# Designing a minibinder against a bacterial four-helix bundle

Our target is a four-helix bundle protein from Gammaproteobacteria, and the sequence we use may be just one domain of it. The site is a helical surface, formed mostly by a long stretch near the start of the chain, where hydrophobic side chains lie among charged ones.

The target sequence: MAASLTRRYEHRKEIGVERDSLILYAKIEALFFQVYPTFKSYPKSETHGLCRRIKDMFISLLEAVGQAKEVASKRKLYLQQAAGYIQNIVSMFRLSRHQRYISRGFFEQLDIKITEIKKILVGFMRSVSRTRQTP

We start from this helical minibinder of 87 residues: SEEERKKQIKKNLDEIFRLFLREKARLGLKVNFAAIVEKVFKIFDVGDTGDEKLAEKLIKLLVKNGFSEESSKKIASLALEIAELLA

Here is the predicted structure of the unmutated complex.
């Protein structure tokens, strides 16, 4: 009984990482797919500028979430990097709205979705940090 | 050994991850994928170890939410193996 409960507890952390990384990955990818078609509405001068930067940030964000799943010893670091990429994406959405490349309504939809992603990421980071003091 | 058990659990979790993403790609934005993931892991987290009832619950949930029967059975099988390893 005690050995079985200890075994389940030890592996519960890895199961939680699987759940949280899968939810994060899915939501980030869905947002990227929603944003991607709007780049055709950006000026041609932005193809290798703002559009490229936004694409690169989403790719880096997905990579950081994947690495946080795979590399337990650096999990907190990769999640912190993911938080940084999210902040950069928010800044780039604000610039896109300021330049009127995207509508105010679309920007507001993006902001809602990225805020949800941030909340999930923060929860994941907190769960990774709490593991040292659980029975 | 405990190291072999940990390695097998990780292997099964990785395959479950792959199958979820494959079904997400097939189903697209038509399905609230995050909600499905939350429900599946809740059943998995609380379910009885080695219980055929666990596998049945997972298959029903996944198929109800549009997953193929093949993927649903595979995910349930992988989850059942993890539950048995934790017993």
């Amino acid at each position: 009984m005690a050995a079985s409960l200890t075994r389940r507890y030890e592996h519960r952390k890895e199961i939680g990482v699987e759940r949280d990384s899968l939810i994060l990955y899915a939501k980030i990818e869905a947002l990227f797919f929603q944003v991607y078609p709007t780049f055709k509405s950006y000026p041609k001068s932005e193809t290798h500028g703002l559009c490229r930067r936004i694409k690169d940030m989403f790719i880096s964000l997905l990579e950081a979430v994947g690495q946080a799943k795979e590399v337990a010893s650096k999990r907190k670091l990769y999640l912190q990097q993911a938080a940084g990429y999210i902040q950069n994406i928010v800044s780039m959405f604000r610039l896109s709205r300021h330049q009127r490349y995207i509508s105010r309504g679309f920007f507001e939809q993006l902001d809602i979705k990225i805020t949800e992603i941030k909340k999930i990421l923060v929860g994941f980071m907190r769960s990774v940090s709490r593991t040292r003091q659980t029975p | 050994s405990e190291e072999e058990r940990k390695k097998q659990i990780k292997k099964n979790l990785d395959e479950i991850f792959r199958l979820f993403l494959r079904e997400k790609a097939r189903l697209g934005l038509k399905v609230n994928f995050a909600a499905i993931v939350e429900k599946v892991f809740k059943i998995f987290d609380v379910g009885d170890t080695g219980d055929e009832k666990l596998a049945e619950k997972l298959i029903k949930l996944l198929v109800k939410n549009g997953f193929s029967e093949e993927s649903s059975k595979k995910i349930a099988s992988l989850a059942l193996e993890i539950a048995e390893l934790l017993a």

Every structure and every conclusion about binding here comes from computational prediction, with nothing measured. In each trial, a script makes an edit to the best design so far, which we call the parent, and we compare the two.

## The central faces of binder helices 1 and 2

Trial 1 puts asparagine in place of Phe41, on the binder's second helix. The phenylalanine rests against the target's Ile15, Glu18 and Arg19. Predicted affinity is far lower, so we keep the starting design. The variant cannot be placed reliably on the target, which leaves no new contacts to inspect. Glutamate and arginine have greasy stems beneath their charged tips, and a small polar amide probably cannot cover those stems and the isoleucine as a ring does.

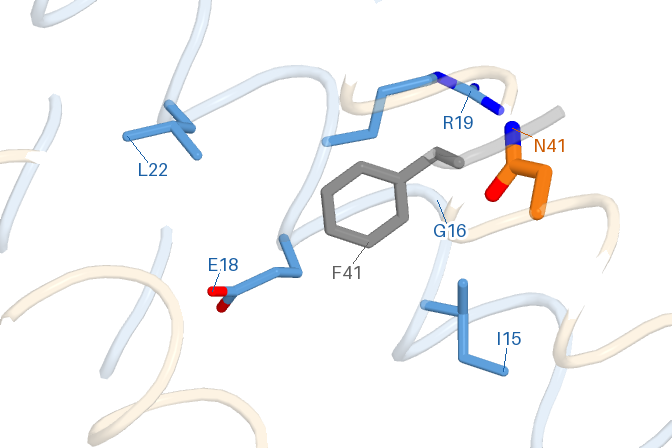
Asparagine in place of Phe41, overlaid on the parent's pose near target Ile15, Glu18 and Arg19, with the old side chain gray, the new one orange and target residues blue. The close-ups each come from a single predicted structure, whose polar contacts are dashed; only those that persist from model to model count as bonds in the text.

In trial 2 we have tyrosine in place of Leu13, a residue of the binder's first helix that touches target Glu14, Ile15 and Glu18. This edit is predicted to boost binding greatly, and the variant becomes the parent. Tyr13 lies against target His11 and Glu18 and makes a hydrogen bond to the histidine, which leucine's side chain cannot do. The surroundings shift too: binder Lys6 and Ile9 leave His11, while binder Lys10, Leu21 and Val37 pick up target Glu70, Ala26 and Arg19, respectively. A ring with a polar tip seems to suit this partly polar patch and reseat the binder.

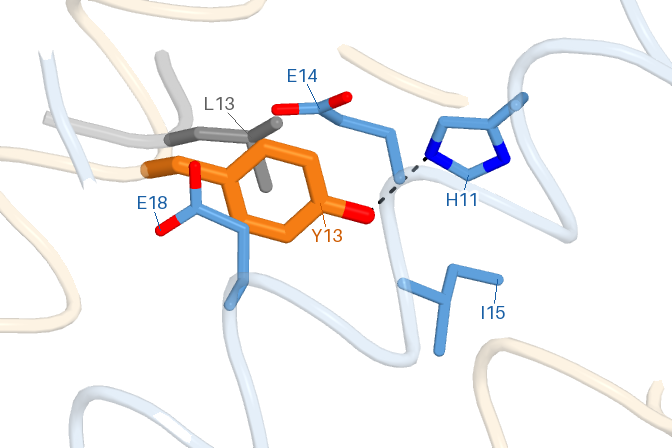
Tyrosine in place of Leu13, with target His11, Glu14, Ile15 and Glu18.

Trial 3 moves a turn along that helix, with arginine in place of Phe17. In the new parent, this ring touches target Leu22, Tyr25 and Lys69. Predicted affinity is about the same, and the parent stays. Arginine reaches the same residues, although binder Lys10 loses touch with target Glu70. Its long stem and flat end can plausibly stand in for a ring, even beside a lysine.

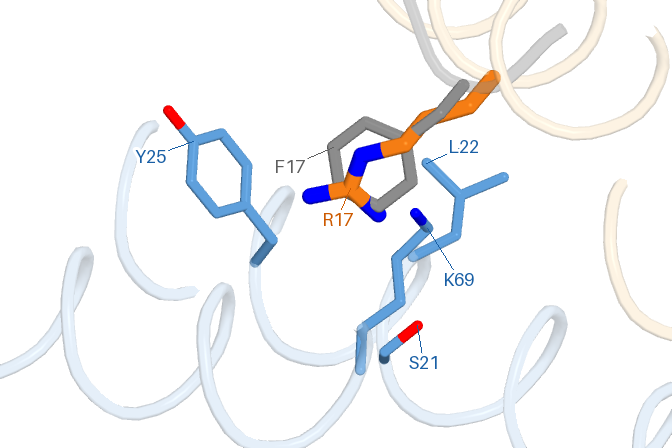
Arginine in place of Phe17, with target Ser21, Leu22, Tyr25 and Lys69.

For trial 4, consider alanine in place of the binder's Lys10. The lysine forms a salt bridge with target Glu18, donates a hydrogen bond to the backbone of Lys69 and leans on Glu70, with the target's positive Arg75 nearby. The prediction is for far lower affinity, and the edit is dropped. No dependable bound arrangement emerges. The lysine apparently ties together two separate stretches of the target, and a methyl group has neither the reach nor the charge for that.

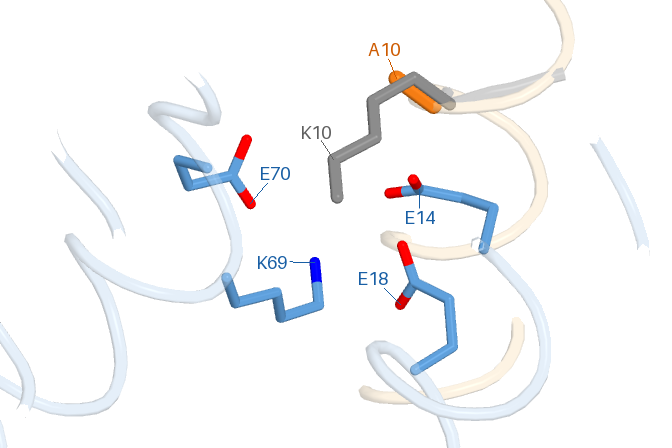
Alanine in place of Lys10, overlaid on the parent's pose, with target Glu14, Glu18, Lys69 and Glu70.

Trial 5 brings serine in place of the binder's Phe41, the ring over target Ile15, Glu18 and Arg19. Binding is predicted to diminish sharply, so the phenylalanine remains. Of those partners, serine keeps only Arg19. Binder Glu38 now leans on that arginine too, while binder Leu86 loses a backbone hydrogen bond to target Ser4. As with asparagine, the likely problem is the loss of a broad hydrophobic surface.

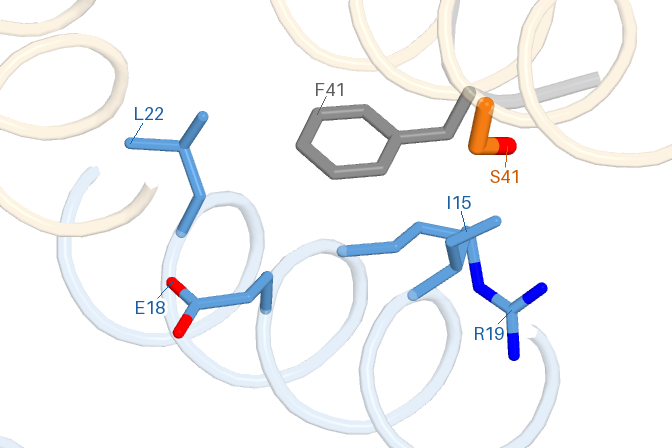
Serine in place of Phe41, with target Ile15, Glu18, Arg19 and Leu22.

## The binder's C-terminal end

Trial 6 tests methionine in place of Leu86, on the binder's fourth helix. The leucine contacts target Arg7 and His11 and makes backbone hydrogen bonds with Ser4 and Arg7. Predicted binding is essentially unchanged, and we stay with the parent. Methionine keeps the packing but not the hydrogen bonds, while binder Tyr13 gains contact with target Glu14, and binder Phe44 with target Ile15. Either hydrophobic side chain seems adequate at this edge.

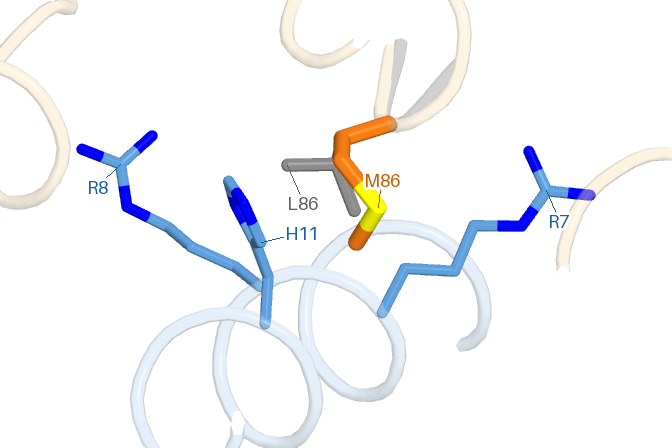
Methionine in place of Leu86, with target Arg7, Arg8 and His11.

## Along binder helix 1

With trial 7 comes glutamate in place of Lys10, the binder residue linking target Glu18 to the Lys69 backbone and Glu70. The edit is predicted to diminish binding severely and is set aside. The modelling finds no convincing complex. We can infer that a negative charge is unwelcome between these glutamates, and a carboxylate cannot donate the hydrogen bond to the backbone either.

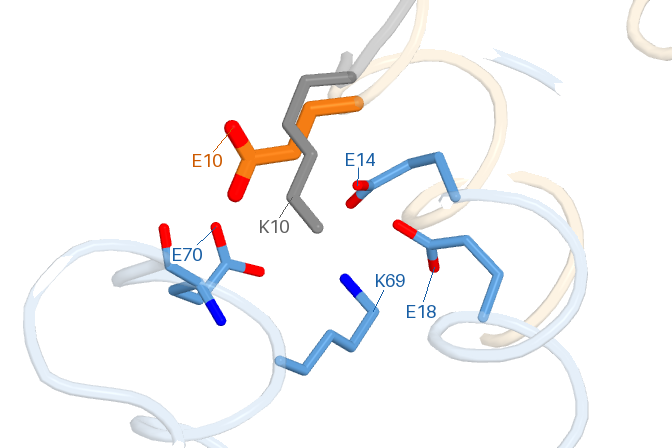
Glutamate in place of Lys10, overlaid on the parent's pose, with target Glu14, Glu18, Lys69 and Glu70.

Trial 8 uses leucine in place of the binder's Phe17, which spans target Leu22, Tyr25 and Lys69. Here predicted affinity is much lower, and the parent is retained. The variant's position on the target is uncertain. Since arginine is tolerated, hydrophobicity alone cannot be the requirement; a shorter, branched side chain may simply fail to stretch across this patch.

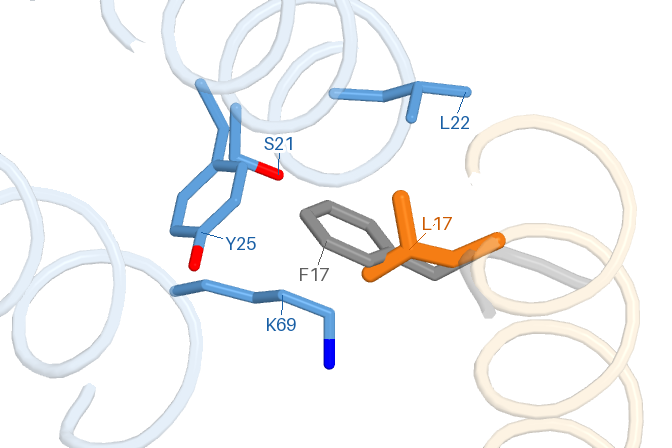
Leucine in place of Phe17, with target Ser21, Leu22, Tyr25 and Lys69.

Trial 9 places tyrosine in place of Phe17, adding just a hydroxyl to the binder ring that meets target Leu22, Tyr25 and Lys69. Predicted affinity is lower, so this edit is not kept. The new ring holds Leu22 and Lys69 but loses Tyr25. Binder Lys10 and Leu21 also let go of target Glu70 and Ala26, though binder Lys24 gains a salt bridge with target Glu29. Perhaps a rigid ring must shift to accommodate its hydroxyl, whereas arginine can bend to fit.

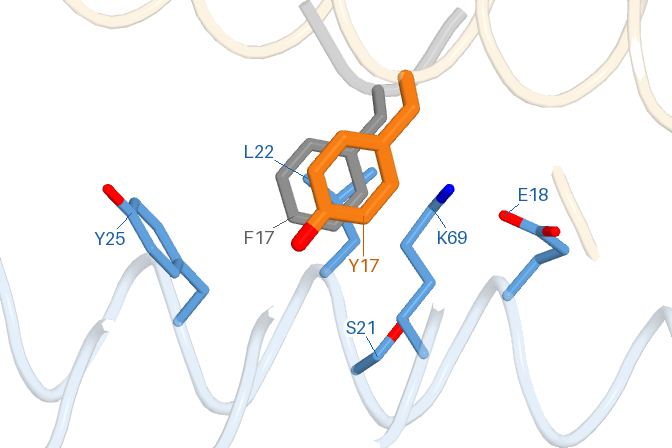
Tyrosine in place of Phe17, with target Glu18, Ser21, Leu22, Tyr25 and Lys69.

Next, trial 10 has tyrosine in place of Lys10, the binder's partner for target Glu18, Glu70 and the Lys69 backbone. This is predicted to diminish binding greatly, and lysine stays. The variant has no well-defined docking position. Tyrosine is long and can donate a hydrogen bond, so the result suggests that positive charge, perhaps together with flexibility, is what the spot needs.

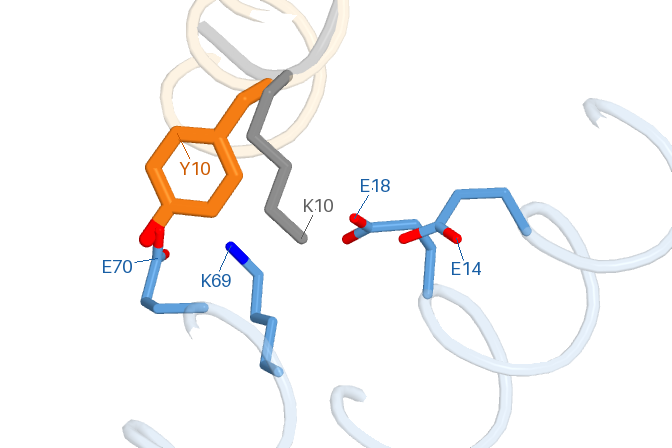
Tyrosine in place of Lys10, overlaid on the parent's pose, with target Glu14, Glu18, Lys69 and Glu70.

## The first loop and the contact with target His11

Trial 11 introduces proline in place of Leu29, in the loop between the binder's first two helices. In the parent, this leucine makes no lasting contact with the target. Predicted affinity is higher, and this design, carrying Tyr13 and Pro29, becomes the parent. Proline also stays clear of the target, so contacts do not explain the gain. Its ring restricts the backbone and might steady the loop, but that is conjecture.

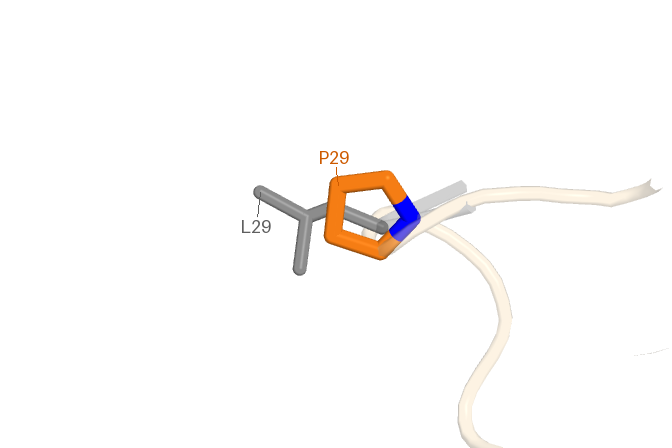
Proline in place of Leu29, with no target residue near enough to be drawn.

Trial 12 puts leucine in place of the binder's Tyr13, restoring the starting residue. The tyrosine sits against target His11 and Glu18, hydrogen bonded to the histidine. The reversal is predicted to diminish binding by a wide margin, so tyrosine is kept. Leucine touches target Glu14 and Glu18, while binder Ile9 moves onto His11 and binder Phe17 onto Glu18. Notice that binder Lys10 loses its salt bridge, its hydrogen bond and its contact with Glu70. Tyr13 therefore seems both to grip the histidine and to keep that lysine in position.

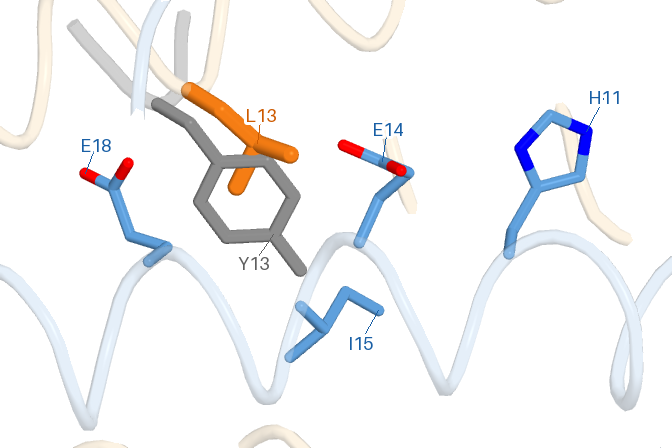
Leucine in place of Tyr13, with target His11, Glu14, Ile15 and Glu18.

## Binder helix 4 and the hydrophobic patch

Trial 13 gives us alanine in place of Ser77, a residue of the binder's fourth helix with no persistent target partner. Predicted affinity holds about level, and the edit is not adopted. Alanine has no partner either, although binder Asp45 now touches target Ile15. Alanine generally favors helices, but any such benefit does not show here.

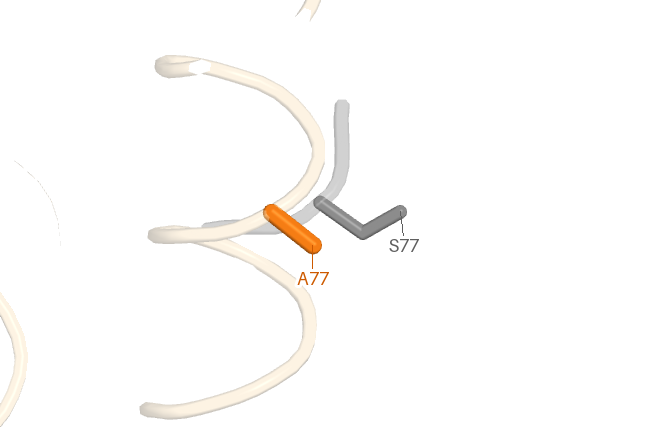
Alanine in place of Ser77, with no target residue near enough to be drawn.

In trial 14, asparagine in place of Phe41 is tested on the Tyr13 and Pro29 parent, where the binder's ring still covers target Ile15, Glu18 and Arg19. Affinity is predicted to be far lower, and the parent stands. Once again the complex cannot be modelled with confidence. The gains elsewhere apparently cannot compensate for uncovering this patch.

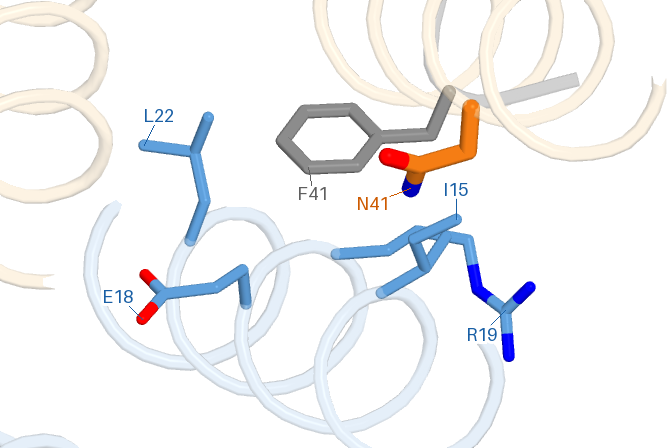
Asparagine in place of Phe41, overlaid on the parent's pose, with target Ile15, Glu18, Arg19 and Leu22.

Trial 15 sets tyrosine in place of Phe20, on the binder's first helix, where the ring contacts target Leu22. The predicted affinity is much lower, and we keep phenylalanine. No trustworthy binding geometry is found. Leucine offers a hydroxyl nothing to bond with, so the added group may be buried without a partner, or may crowd the binder's own core.

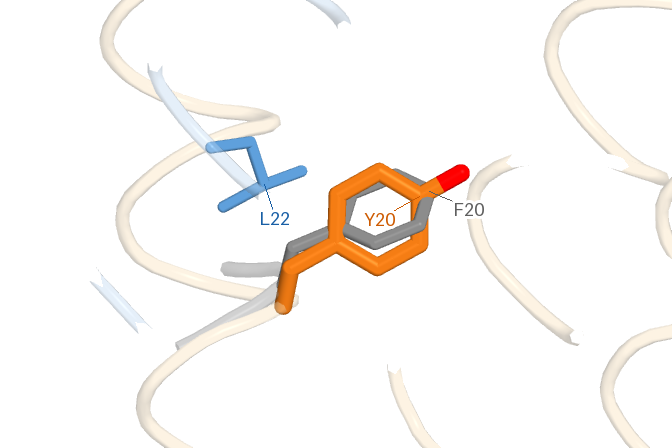
Tyrosine in place of Phe20, with target Leu22.

## The loop beside target Arg8

Trial 16 tries isoleucine in place of Gly47, which follows the binder's second helix and has no consistent contact with the target. Predicted binding scarcely moves, leaving the parent as it is. Isoleucine only grazes target Arg8, while binder Phe41 adds a contact with target Leu22, and binder Asp45 with target Ile15. The new bulk probably buries too little surface to matter.

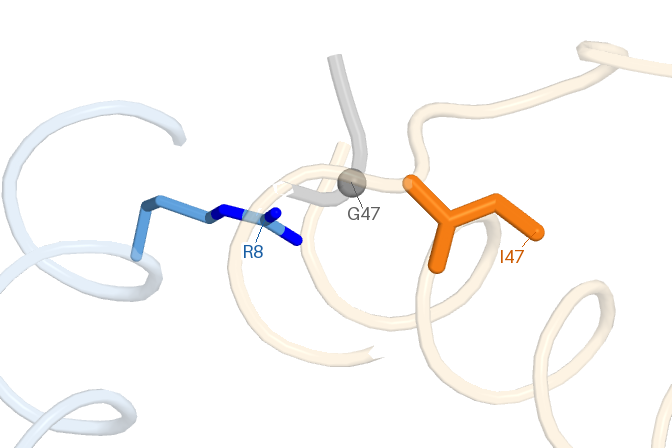
Isoleucine in place of Gly47, with target Arg8.

One residue along, trial 17 has tryptophan in place of the binder's Asp48, which forms a salt bridge with target Arg8. The two designs have similar predicted affinity, and aspartate stays. The salt bridge is gone, and the tryptophan merely brushes the arginine. This peripheral charge pair seems to contribute little, as is common for salt bridges exposed to water.

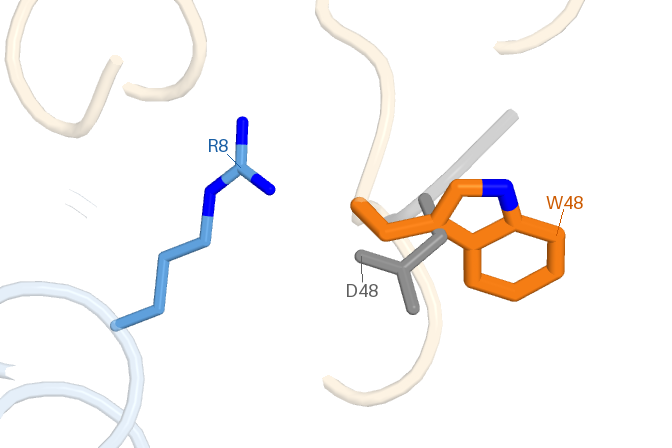
Tryptophan in place of Asp48, with target Arg8.

## Charged and hydrophobic positions on binder helix 1

Trial 18 applies tyrosine in place of Lys10 to the current parent. The binder's lysine pairs with target Glu18, touches Glu70 and bonds to the backbone of Lys69, despite lying near that residue's positive charge. Binding is predicted to diminish steeply, so the edit is discarded. As before, the variant finds no reliable seat, which again points to a need for a positive side chain.

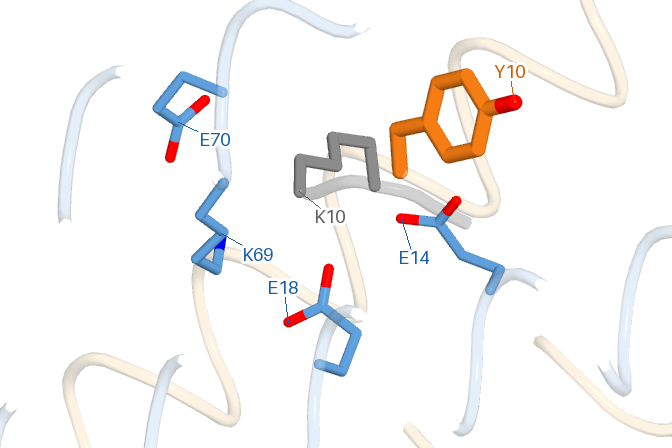
Tyrosine in place of Lys10, with target Glu14, Glu18, Lys69 and Glu70.

Trial 19 offers methionine in place of the binder's Leu21, which nestles against target Leu22, Tyr25 and Ala26. There is no real change in predicted affinity, and the parent is retained. Methionine reaches the same partners, presumably because a flexible hydrophobic chain of similar size fills the space equally well.

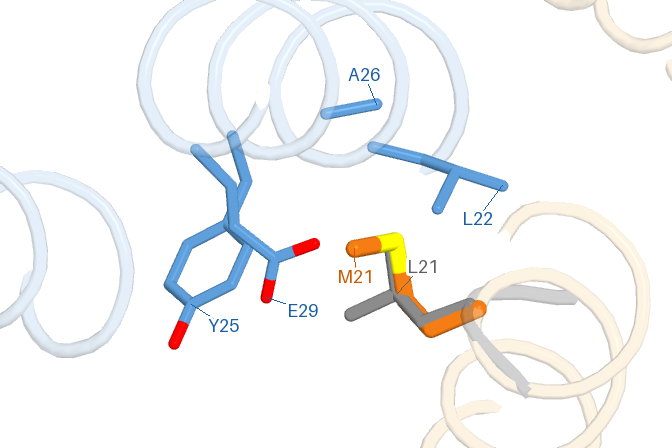
Methionine in place of Leu21, with target Leu22, Tyr25, Ala26 and Glu29.

## What the target asks of a binder

The best design overall carries tyrosine in place of Leu13 and proline in place of Leu29. Its predicted affinity is far higher than the starting design's, and its interface is modelled with confidence.

Its sequence: SEEERKKQIKKNYDEIFRLFLREKARLGPKVNFAAIVEKVFKIFDVGDTGDEKLAEKLIKLLVKNGFSEESSKKIASLALEIAELLA

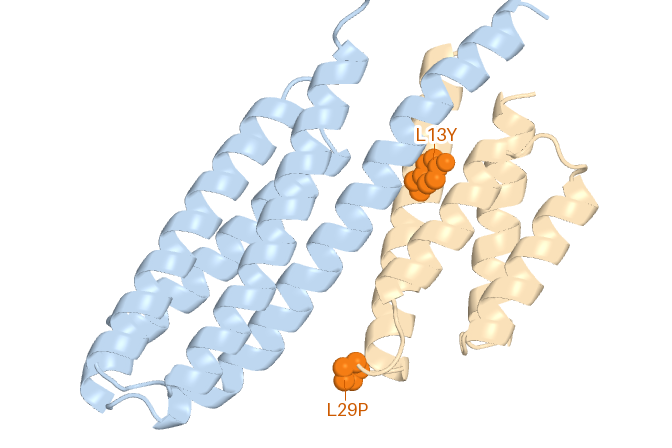
The final complex, with the target pale blue, the binder pale orange and the side chains that differ from the start as orange spheres.

The predictions favor hydrophobic cover for the target's Ile15, Leu22 and their neighbors. On the binder, that means phenylalanine at 41 and 20, and a side chain at 17 that can reach Leu22, Tyr25 and Lys69 together, as phenylalanine and arginine do. Beside this patch they favor specific polar contacts: binder Tyr13 bonded to target His11, and binder Lys10 linking target Glu18 to the Lys69 backbone. Proline is preferred at binder position 29, for reasons the contacts leave open.

There is more freedom at binder positions 21 and 86, where leucine and methionine serve alike, and the edits tried at 47, 48 and 77 make little predicted difference. What the predictions advise against on the binder is a small polar residue at 41, leucine at 13 or 17, an added hydroxyl on the rings at 17 or 20, and a neutral or negative replacement for Lys10.